# Side-chain swaps in a nanobody against an MXAN-0049 immunity domain protein

The target is the Immunity MXAN-0049 protein domain-containing protein from Enterobacteriaceae.

Target sequence: MYYRVTETYDDDLYTDATVINMEDVMSFRVTIPQKLGNSFPLLHLKLDSDLRPNDYFKSGPFVIVSSKMKAILESFNAEYEFFDVVITSDKTTYPKGDYFFAHLLCAIDFINKKQSIYKPYDSNDAFIEKVEKLIINERTLHGSPVAMLKNCFENITIYQDKLVEKLIKESVLGIEYEKLTSEI

Starting nanobody, numbered sequentially along the chain: EVQLVESGGGVVQPGGSLRLSCAASGFTLDLFNMYWYRQAAGIERELIASIYSWGFTKYVDSVKGRFTISRDNSENTMYLQMNSLRAEDTGLYYCAYGFPWWLEPDPEELYWGQGTLVTVSS

Structure prediction before any mutation:
């Protein structure tokens, strides 16, 4: 059983952060599920508030996770690379080791196109522009703890139920979970 | 079908302003990275401004402070506001889009409009 995961949209709780060294990272394919490698530079983020960042948030294409969430993802052998980040606000610095850029390496064509409602990109070729109703073929996942939808321009990431249960038990903040329907 | 249609080009005196538009159809503009390029006579196309799917903007140094890229998602249209125009800004201006997974654009992987001519002359 799987859940779609997204960043929280609660105005009182969400983390809003901006990458301030984009020129250092522009040449890397940060949205493709392929290793970036050891040459990926230190990512620098600036918060728009003095609130402590969530355990999970996005800054542009970068998924950022706390050290707590990183440890949980590793315990499930989730296919990530993790890269150092520094986060600053007007009042506080969160140094390397507090948060990480989590780069997902697992992409699977898990969508059930017959039962889902989606907009294909440009005359029904291999790419999906947007998914309105997601039904998954759970067998294609082979028990993977985390995967992104392959060949979709909308960023759709799913987590296995056991991983979601652990994240909730450990009070990981900043994630919204939507339970998904599997094919019949 | 996917289309990009530029408009707003013309003749303007030095120091003047123009606003270019790029109307997109057949795709949702803010799911993609959008670009303005310009091409002066005898020169390769030059990237001058970018707006990324999450709203980040980037400019080449020669236009910083004078040009502003923006978009209106309800109209599925990107804009380039050009102020303090100079003779060296003369050229064909192209809008283009690229897939969201590549941050550094490769011109061979972009999808192009037909261009709109800007002439800056006294």
């Amino acid at each position: 059983m799987y859940y779609r995961v997204t960043e929280t949209y609660d105005d009182d709780l969400y983390t809003d952060a901006t990458v301030i060294n984009m020129e250092d990272v522009m040449s890397f394919r940060v949205t493709i599920p392929q290793k970036l490698g050891n040459s990926f530079p230190l990512l620098h983020l600036k918060l728009d508030s003095d609130l402590r960042p969530n355990d999970y948030f996005k800054s542009g294409p970068f998924v950022i996770v706390s050290s707590k969430m990183k440890a949980i993802l590793e315990s499930f052998n989730a296919e990530y690379e993790f890269f150092d980040v520094v986060i600053t606000s007007d009042k506080t610095t969160y140094p390397k080791g507090d948060y990480f850029f989590a780069h997902l390496l697992c992409a699977i064509d898990f969508i059930n196109k017959k039962q889902s409602i989606y907009k294909p990109y440009d005359s029904n070729d291999a790419f999906i522009e947007k998914v309105e109703k997601l039904i998954i073929n759970e067998r294609t996942l082979h028990g993977s703890p985390v995967a992104m939808l392959k060949n979709c321009f909308e960023n759709i990431t799913i987590y296995q139920d056991k991983l979601v249960e652990k994240l909730i038990k450990e009070s990981v903040l900043g994630i919204e979970y939507e339970k998904l329907t599997s094919e019949i | 079908e996917v289309q990009l249609v530029e408009s707003g080009g013309g003749v303007v005196q030095p120091g003047g302003s123009l606003r270019l538009s790029c109307a997109a159809s057949g795709f949702t503009l803010d799911l993609f990275n959008m670009y303005w390029y310009r091409q002066a006579a005898g020169i390769e196309r030059e990237l001058i401004a970018s707006i990324y799917s999450w709203g980040f903007t980037k400019y080449v140094d020669s236009v910083k402070g004078r040009f502003t890229i923006s978009r209106d998602n309800s109209e599925n249209t990107m804009y380039l506001q050009m102020n303090s125009l100079r003779a060296e800004d003369t050229g064909l201006y192209y809008c283009a889009y690229g897939f969201p997974w590549w941050l550094e654009p490769d011109p061979e992987e972009l999808y192009w409009g037909q261009g709109t001519l800007v002439t800056v002359s006294s």

The structures and binding effects described here are computed estimates, not measurements, and would need confirming by experiment.

## Trial 1: T28E, F32N and F56R

Binding is evaluated for T28E, F32N and F56R, which together are predicted to hurt it. In the starting binder, CDR1 Thr28 hydrogen-bonds to target Glu129, CDR1 Phe32 rests against target Tyr121 and Phe153, and CDR2 Phe56 meets target Met22.

The variant has no reliable pose. Trading two rings for polar groups and placing an acid near Glu129 could each be costly. The starting design remains the parent, the best so far and the base for the next swap.

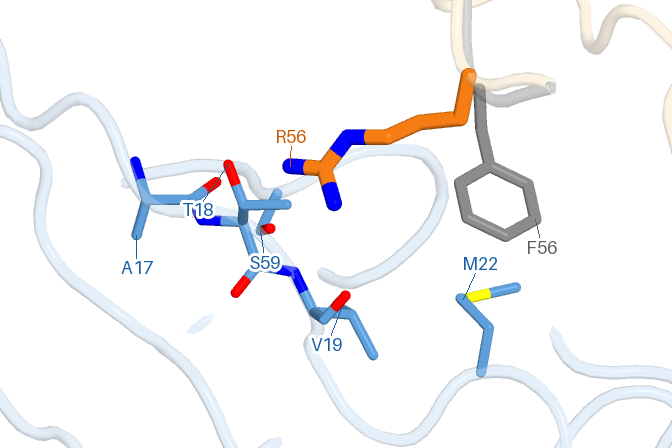
F56R laid onto the parent's pose, with the old side chain gray, the new one orange and target residues, including Thr18, Val19 and Met22, blue. Here and below, any dashes link polar atoms that lie close in one sampled model; a bond that most other predictions lack is treated as absent in the text.

## Trial 2: F27L

With F27L, the binder is predicted to bind the target more avidly. Both side chains at this CDR1 position only graze target Lys119, Tyr121 and Glu129, but binder Phe32 gains packing against Glu129. The benefit may therefore be indirect, with the smaller leucine letting the loop settle differently. This variant becomes the parent.

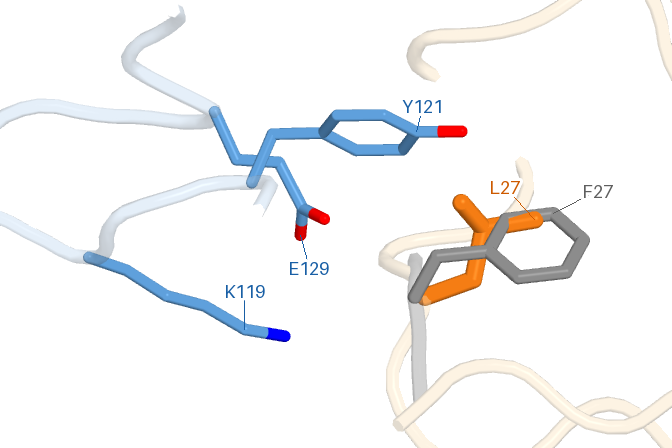
F27L beside target Lys119, Tyr121 and Glu129.

## Trial 3: L27F, Y52F and W102A

Consider L27F, Y52F and W102A, which together greatly worsen predicted binding. The first undoes the previous swap. The second takes the hydroxyl from CDR2 Tyr52, which lies against target Met26, and the third removes the CDR3 indole that leans on target Arg29. No dependable pose emerges, and the three effects cannot be separated. The parent is kept.

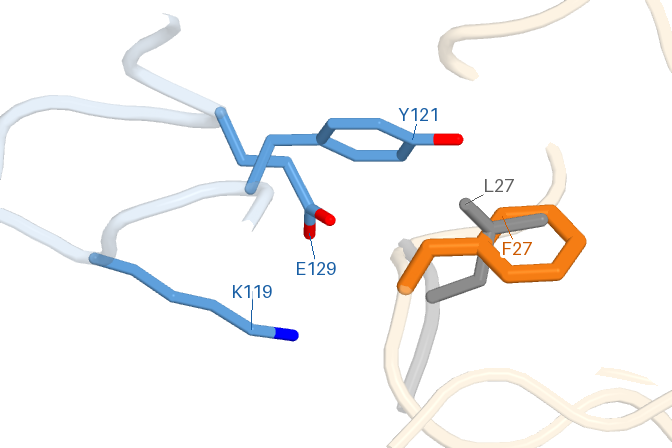
L27F laid onto the parent's pose, near target Lys119, Tyr121 and Glu129.

## Trial 4: L103G

Of the two, the parent and the L103G variant, the better predicted binder is the parent, by far. In CDR3, Leu103 presses against target Met26, whereas the glycine variant cannot be placed with confidence. Glycine offers no side chain to bury and loosens the backbone, and either could explain the loss. Leu103 stays.

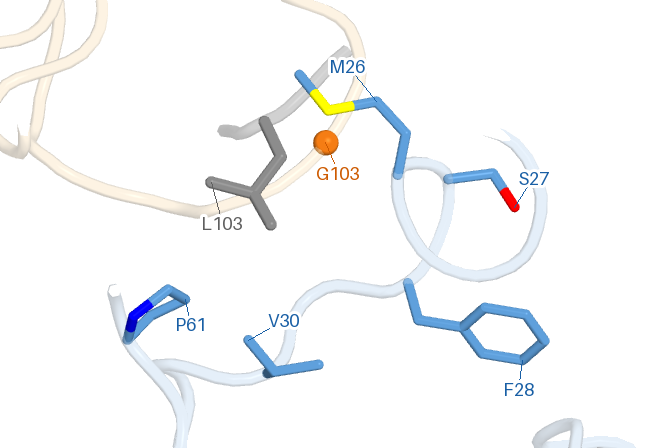
L103G among target Met26, Ser27, Phe28, Val30 and Pro61.

## Trial 5: F56I

With F56I in place, the target is predicted to be engaged far worse than by the parent. Phe56 in CDR2 sits against target Met22, while the variant's pose is uncertain. Isoleucine is also hydrophobic, so shape probably matters: a branched chain cannot offer methionine a flat aromatic face. The swap is dropped.

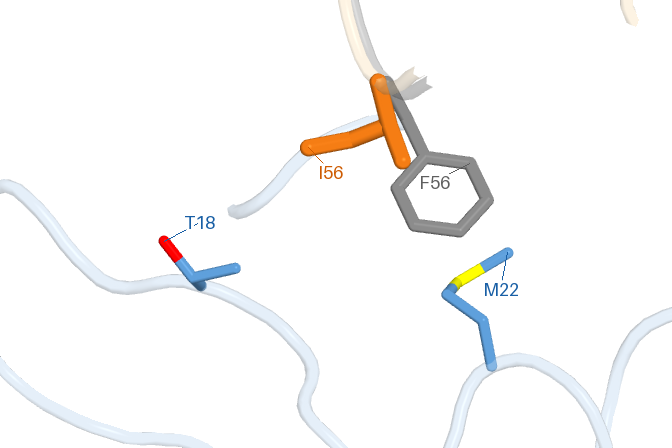
F56I laid onto the parent's pose, near target Thr18 and Met22.

## Trial 6: F99Y

Binding is evaluated for F99Y, which is computed to hurt it badly. Either ring at this CDR3 position lies against target Tyr121 and Phe153, so the contacts do not explain the result. One possibility is that the added hydroxyl must shed its water without finding a hydrogen-bond partner. The parent keeps Phe99.

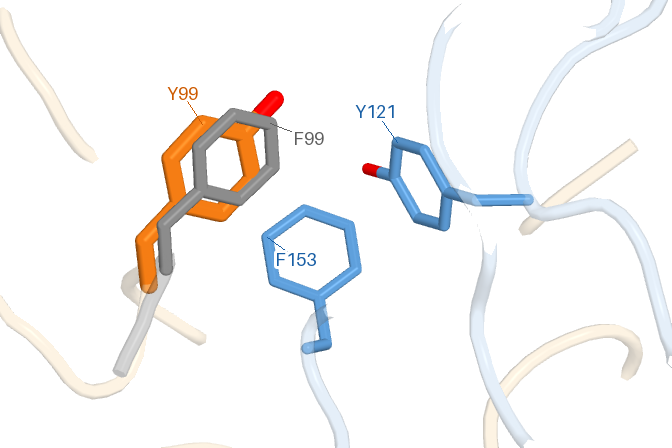
F99Y with target Tyr121 and Phe153.

## Trial 7: L103F

With L103F, the binder is expected to bind the target much more avidly. In the parent, CDR3 Leu103 packs only against target Met26, but phenylalanine also reaches Met22, Val30 and Pro61.

These target residues form a nonpolar patch that the larger ring seems to fill more fully. The order of glycine, leucine and phenylalanine, from worst to best, supports that reading. The new parent carries F27L and L103F.

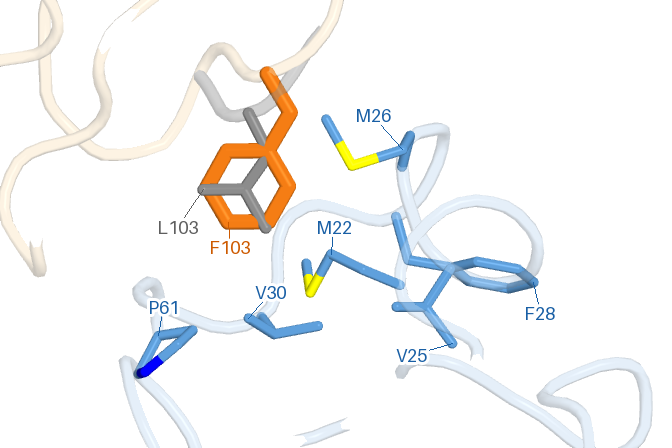
L103F among target Met22, Val25, Met26, Phe28, Val30 and Pro61.

## Trial 8: L27F, W54F and E104R

Consider L27F, W54F and E104R, which together sharply worsen modelled binding. In the parent, CDR1 Leu27 now contacts target Tyr121, CDR2 Trp54 covers target Met22, Gly60 and Pro61, and CDR3 Glu104 touches target Met26. The variant yields no trustworthy pose, so the larger side chain, the smaller ring and the reversed charge all remain possible causes. None is carried forward.

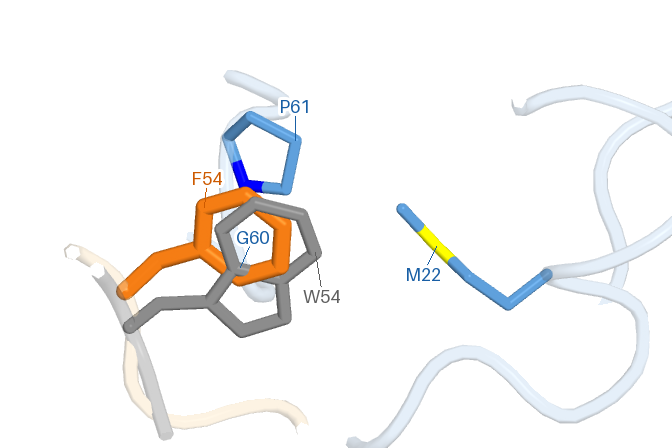
W54F near target Met22, Gly60 and Pro61.

## Trial 9: Y52V

Between the parent and the Y52V variant, the predictions strongly favor the parent. Tyr52 in CDR2 rests on target Met26, but valine makes no lasting contact, probably because it is too short. Binder Glu104 loses its hold on Met26 too. A new backbone hydrogen bond from binder Pro100 to target Thr31 does not make up the difference, and Tyr52 stays.

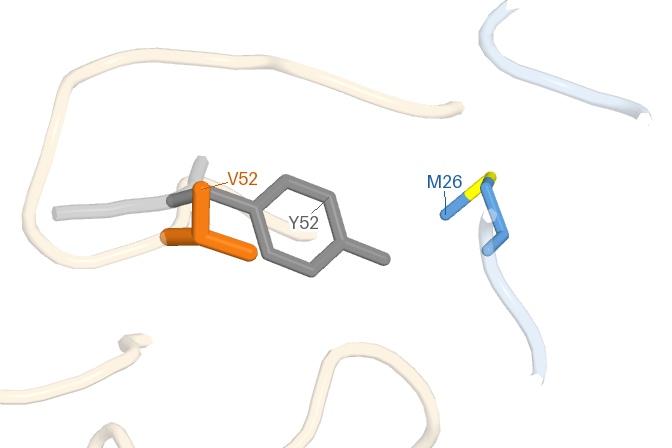
Y52V beside target Met26.

## Trial 10: K58R

With K58R in place, the target is predicted to be engaged about as well as by the parent. Lys58 in CDR2 only brushes target Met26, whereas arginine packs against it and forms a salt bridge with target Glu23. Added contacts need not mean a gain, perhaps because pairing charges gives up favorable interactions with water. The parent keeps Lys58.

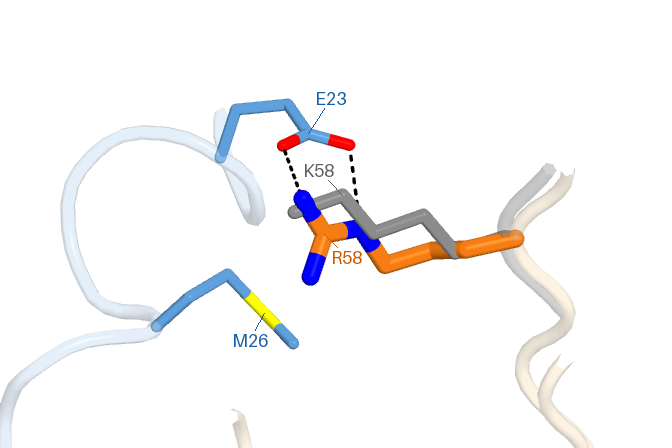
K58R with target Glu23 and Met26.

## Trial 11: W54F

Binding is evaluated for W54F alone, which is predicted to hurt it severely. In CDR2, phenylalanine meets the same target residues as tryptophan: Met22, Gly60 and Pro61. Elsewhere, binder Leu27 loses its packing with target Tyr121, as does binder Glu104 with target Met26. The broader indole may cover its patch better and help seat the whole binder. Trp54 is retained.

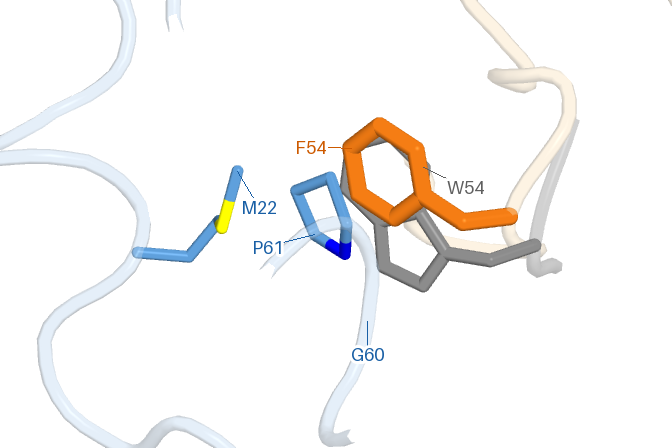
W54F beside target Met22, Gly60 and Pro61.

## Trial 12: F56I

With F56I, now made in the parent carrying Phe103, the binder is expected to bind far less avidly. Here CDR2 Phe56 contacts both Met22 and Met26 of the target, and isoleucine again leaves the pose unresolved. The same loss in two backgrounds strengthens the inference that this position needs a ring. The parent is unchanged.

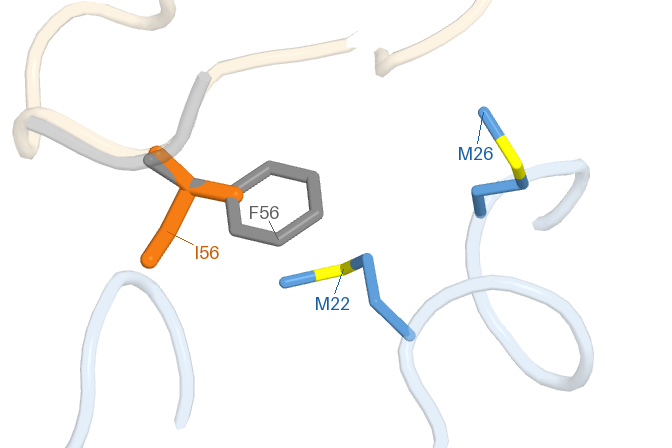
F56I near target Met22 and Met26.

## Trial 13: E104R

Consider E104R on its own, which worsens computed binding. Glu104 in CDR3 lies against target Met26, while arginine only skims Met26 and Ser27. Binder Lys58 picks up contact with Met26 without offsetting the loss. Since the glutamate shows no salt bridge, poorer fit is as plausible a cause as reversed charge. Glu104 stays.

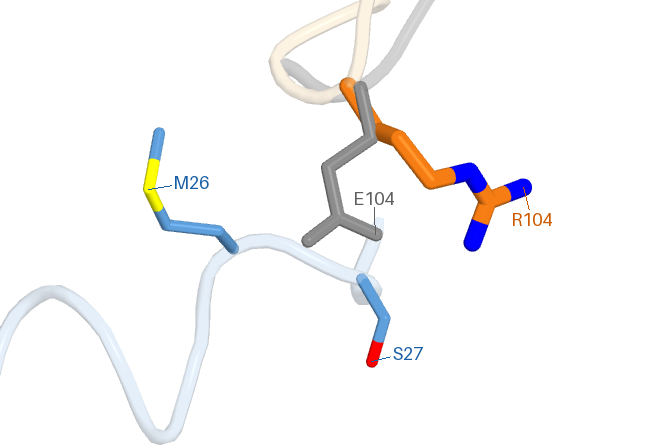
E104R beside target Met26 and Ser27.

## Trial 14: Y97R

Of the parent and the Y97R variant, the parent is much the better predicted binder. Tyr97 in CDR3 both hydrogen-bonds to and packs against target Tyr121. Arginine keeps only a hydrogen bond, and binder Leu27 also loses its packing there, although binder Pro100 gains a backbone hydrogen bond to target Thr31. Contact between the rings appears to matter, and the swap is dropped.

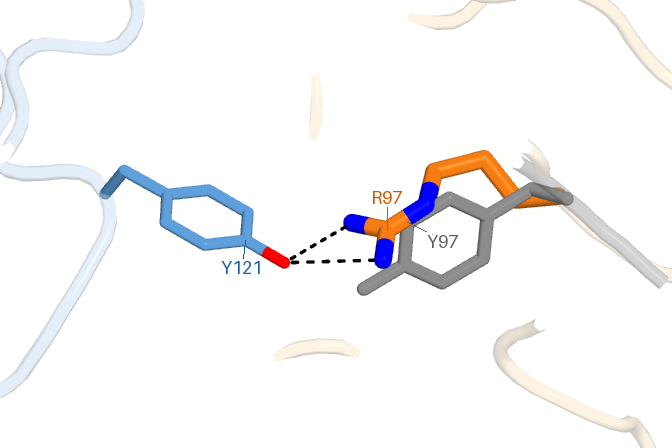
Y97R with target Tyr121.

## Trial 15: Y97D

With Y97D in place, modelled engagement of the target is far worse than with the parent. The short aspartate scarcely reaches target Tyr121, giving up both the hydrogen bond and the packing. Binder Leu27 again loses its contact there, while binder Glu104 gains one with target Ser27. Both charges fare poorly at position 97, suggesting that a neutral aromatic suits it. Tyr97 remains.

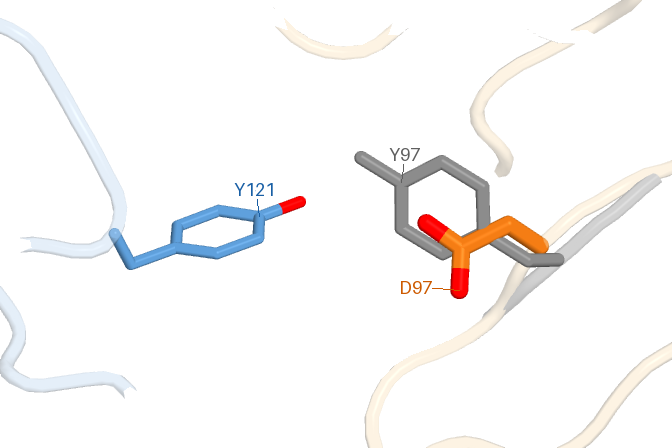
Y97D beside target Tyr121.

## Trial 16: L27F, F56Y and W102S

Binding is evaluated for L27F, F56Y and W102S, which together are predicted to help it. In CDR1, Phe27 rests on target Tyr121 as leucine does. In CDR2, Tyr56 preserves the ring contacts with target Met22 and Met26 and adds a hydrogen bond to target Glu23. In CDR3, Ser102 hardly reaches target Arg29, which the tryptophan leans on. Binder Leu31 also gains contact with target Lys130, while binder Phe32 loses it with target Glu129.

The new hydrogen bond is an appealing explanation, but no variant isolates it, so the credit belongs to the set. All three swaps pass into the new parent.

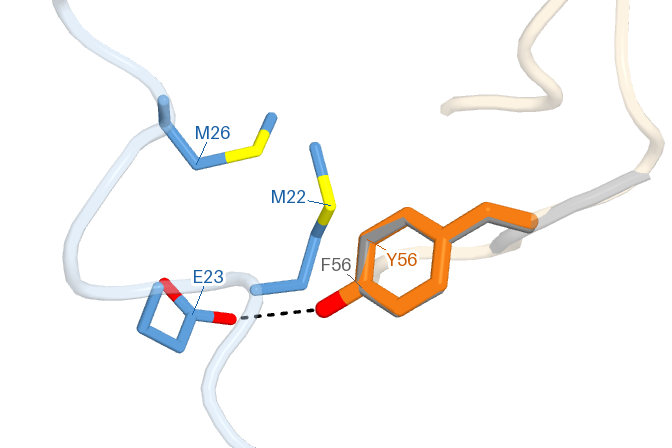
F56Y with target Met22, Glu23 and Met26.

## Trial 17: Y52H, W54Y and Y97N

With Y52H, W54Y and Y97N, the binder is predicted to bind much less avidly. In the parent, CDR2 Tyr52 contacts target Met26, CDR2 Trp54 covers target Met22, Gly60 and Pro61, and CDR3 Tyr97 hydrogen-bonds to target Tyr121. The variant has no convincing pose. Each swap shrinks an aromatic side chain at a position already sensitive to change, so any or all may contribute. The parent stands.

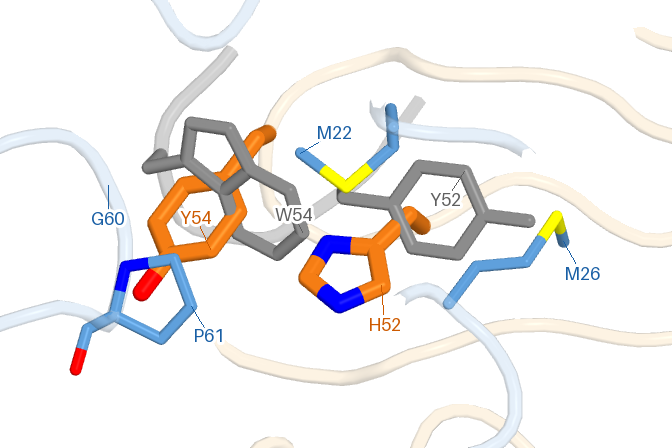
W54Y and Y52H near target Met22, Met26, Gly60 and Pro61.

## The resulting design

The best design overall comes from trial 16 and is predicted to bind far better than the start, with a confidently modelled interface. It carries F56Y, W102S and L103F, with position 27 back at its starting phenylalanine.

Final sequence: EVQLVESGGGVVQPGGSLRLSCAASGFTLDLFNMYWYRQAAGIERELIASIYSWGYTKYVDSVKGRFTISRDNSENTMYLQMNSLRAEDTGLYYCAYGFPWSFEPDPEELYWGQGTLVTVSS

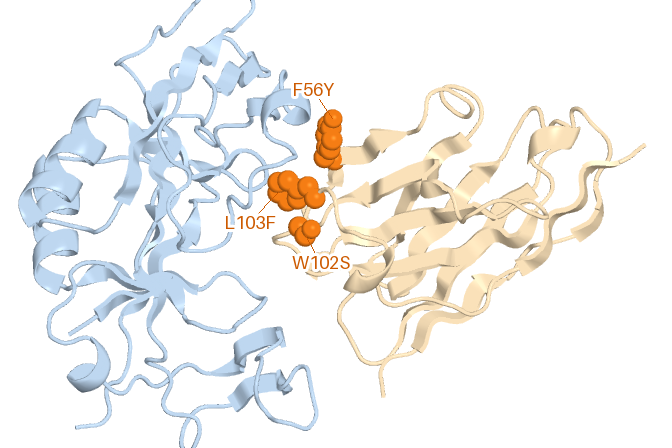
The whole final complex, with the target pale blue, the binder pale orange and the side chains that differ from the start as orange spheres.

## What this target wants from a binder

The predictions favor aromatic side chains on two target patches. The first comprises Met22, Met26, Val30, Gly60 and Pro61. Here the binder does best with phenylalanine at 103, the clearest single gain, along with tyrosine at 52, tryptophan at 54 and a ring at 56. Glutamate is preferred to arginine at 104. Nearby, target Glu23 makes a hydrogen bond with binder Tyr56 and a salt bridge with binder Lys58 in the final model.

The second patch centers on target Tyr121 and Phe153, where the predictions favor binder Tyr97 and Phe99. Binder Phe32, Pro100 and Trp101 also pack here, and binder Thr28 and Leu31 hold target Glu129, though none of these five is varied alone.

There appears to be more freedom at binder positions 27, where leucine and phenylalanine each feature in an improved design, and 58, where lysine and arginine perform alike. Position 102 accepts serine, at least alongside its companion swaps.

The predictions argue against shrinking the side chains at 52, 54 or 103, replacing the ring at 56 with a branched chain, placing a charge at 97 or adding a hydroxyl at 99. They favor keeping the nonpolar surfaces well covered, with added polar groups only where the target offers a partner.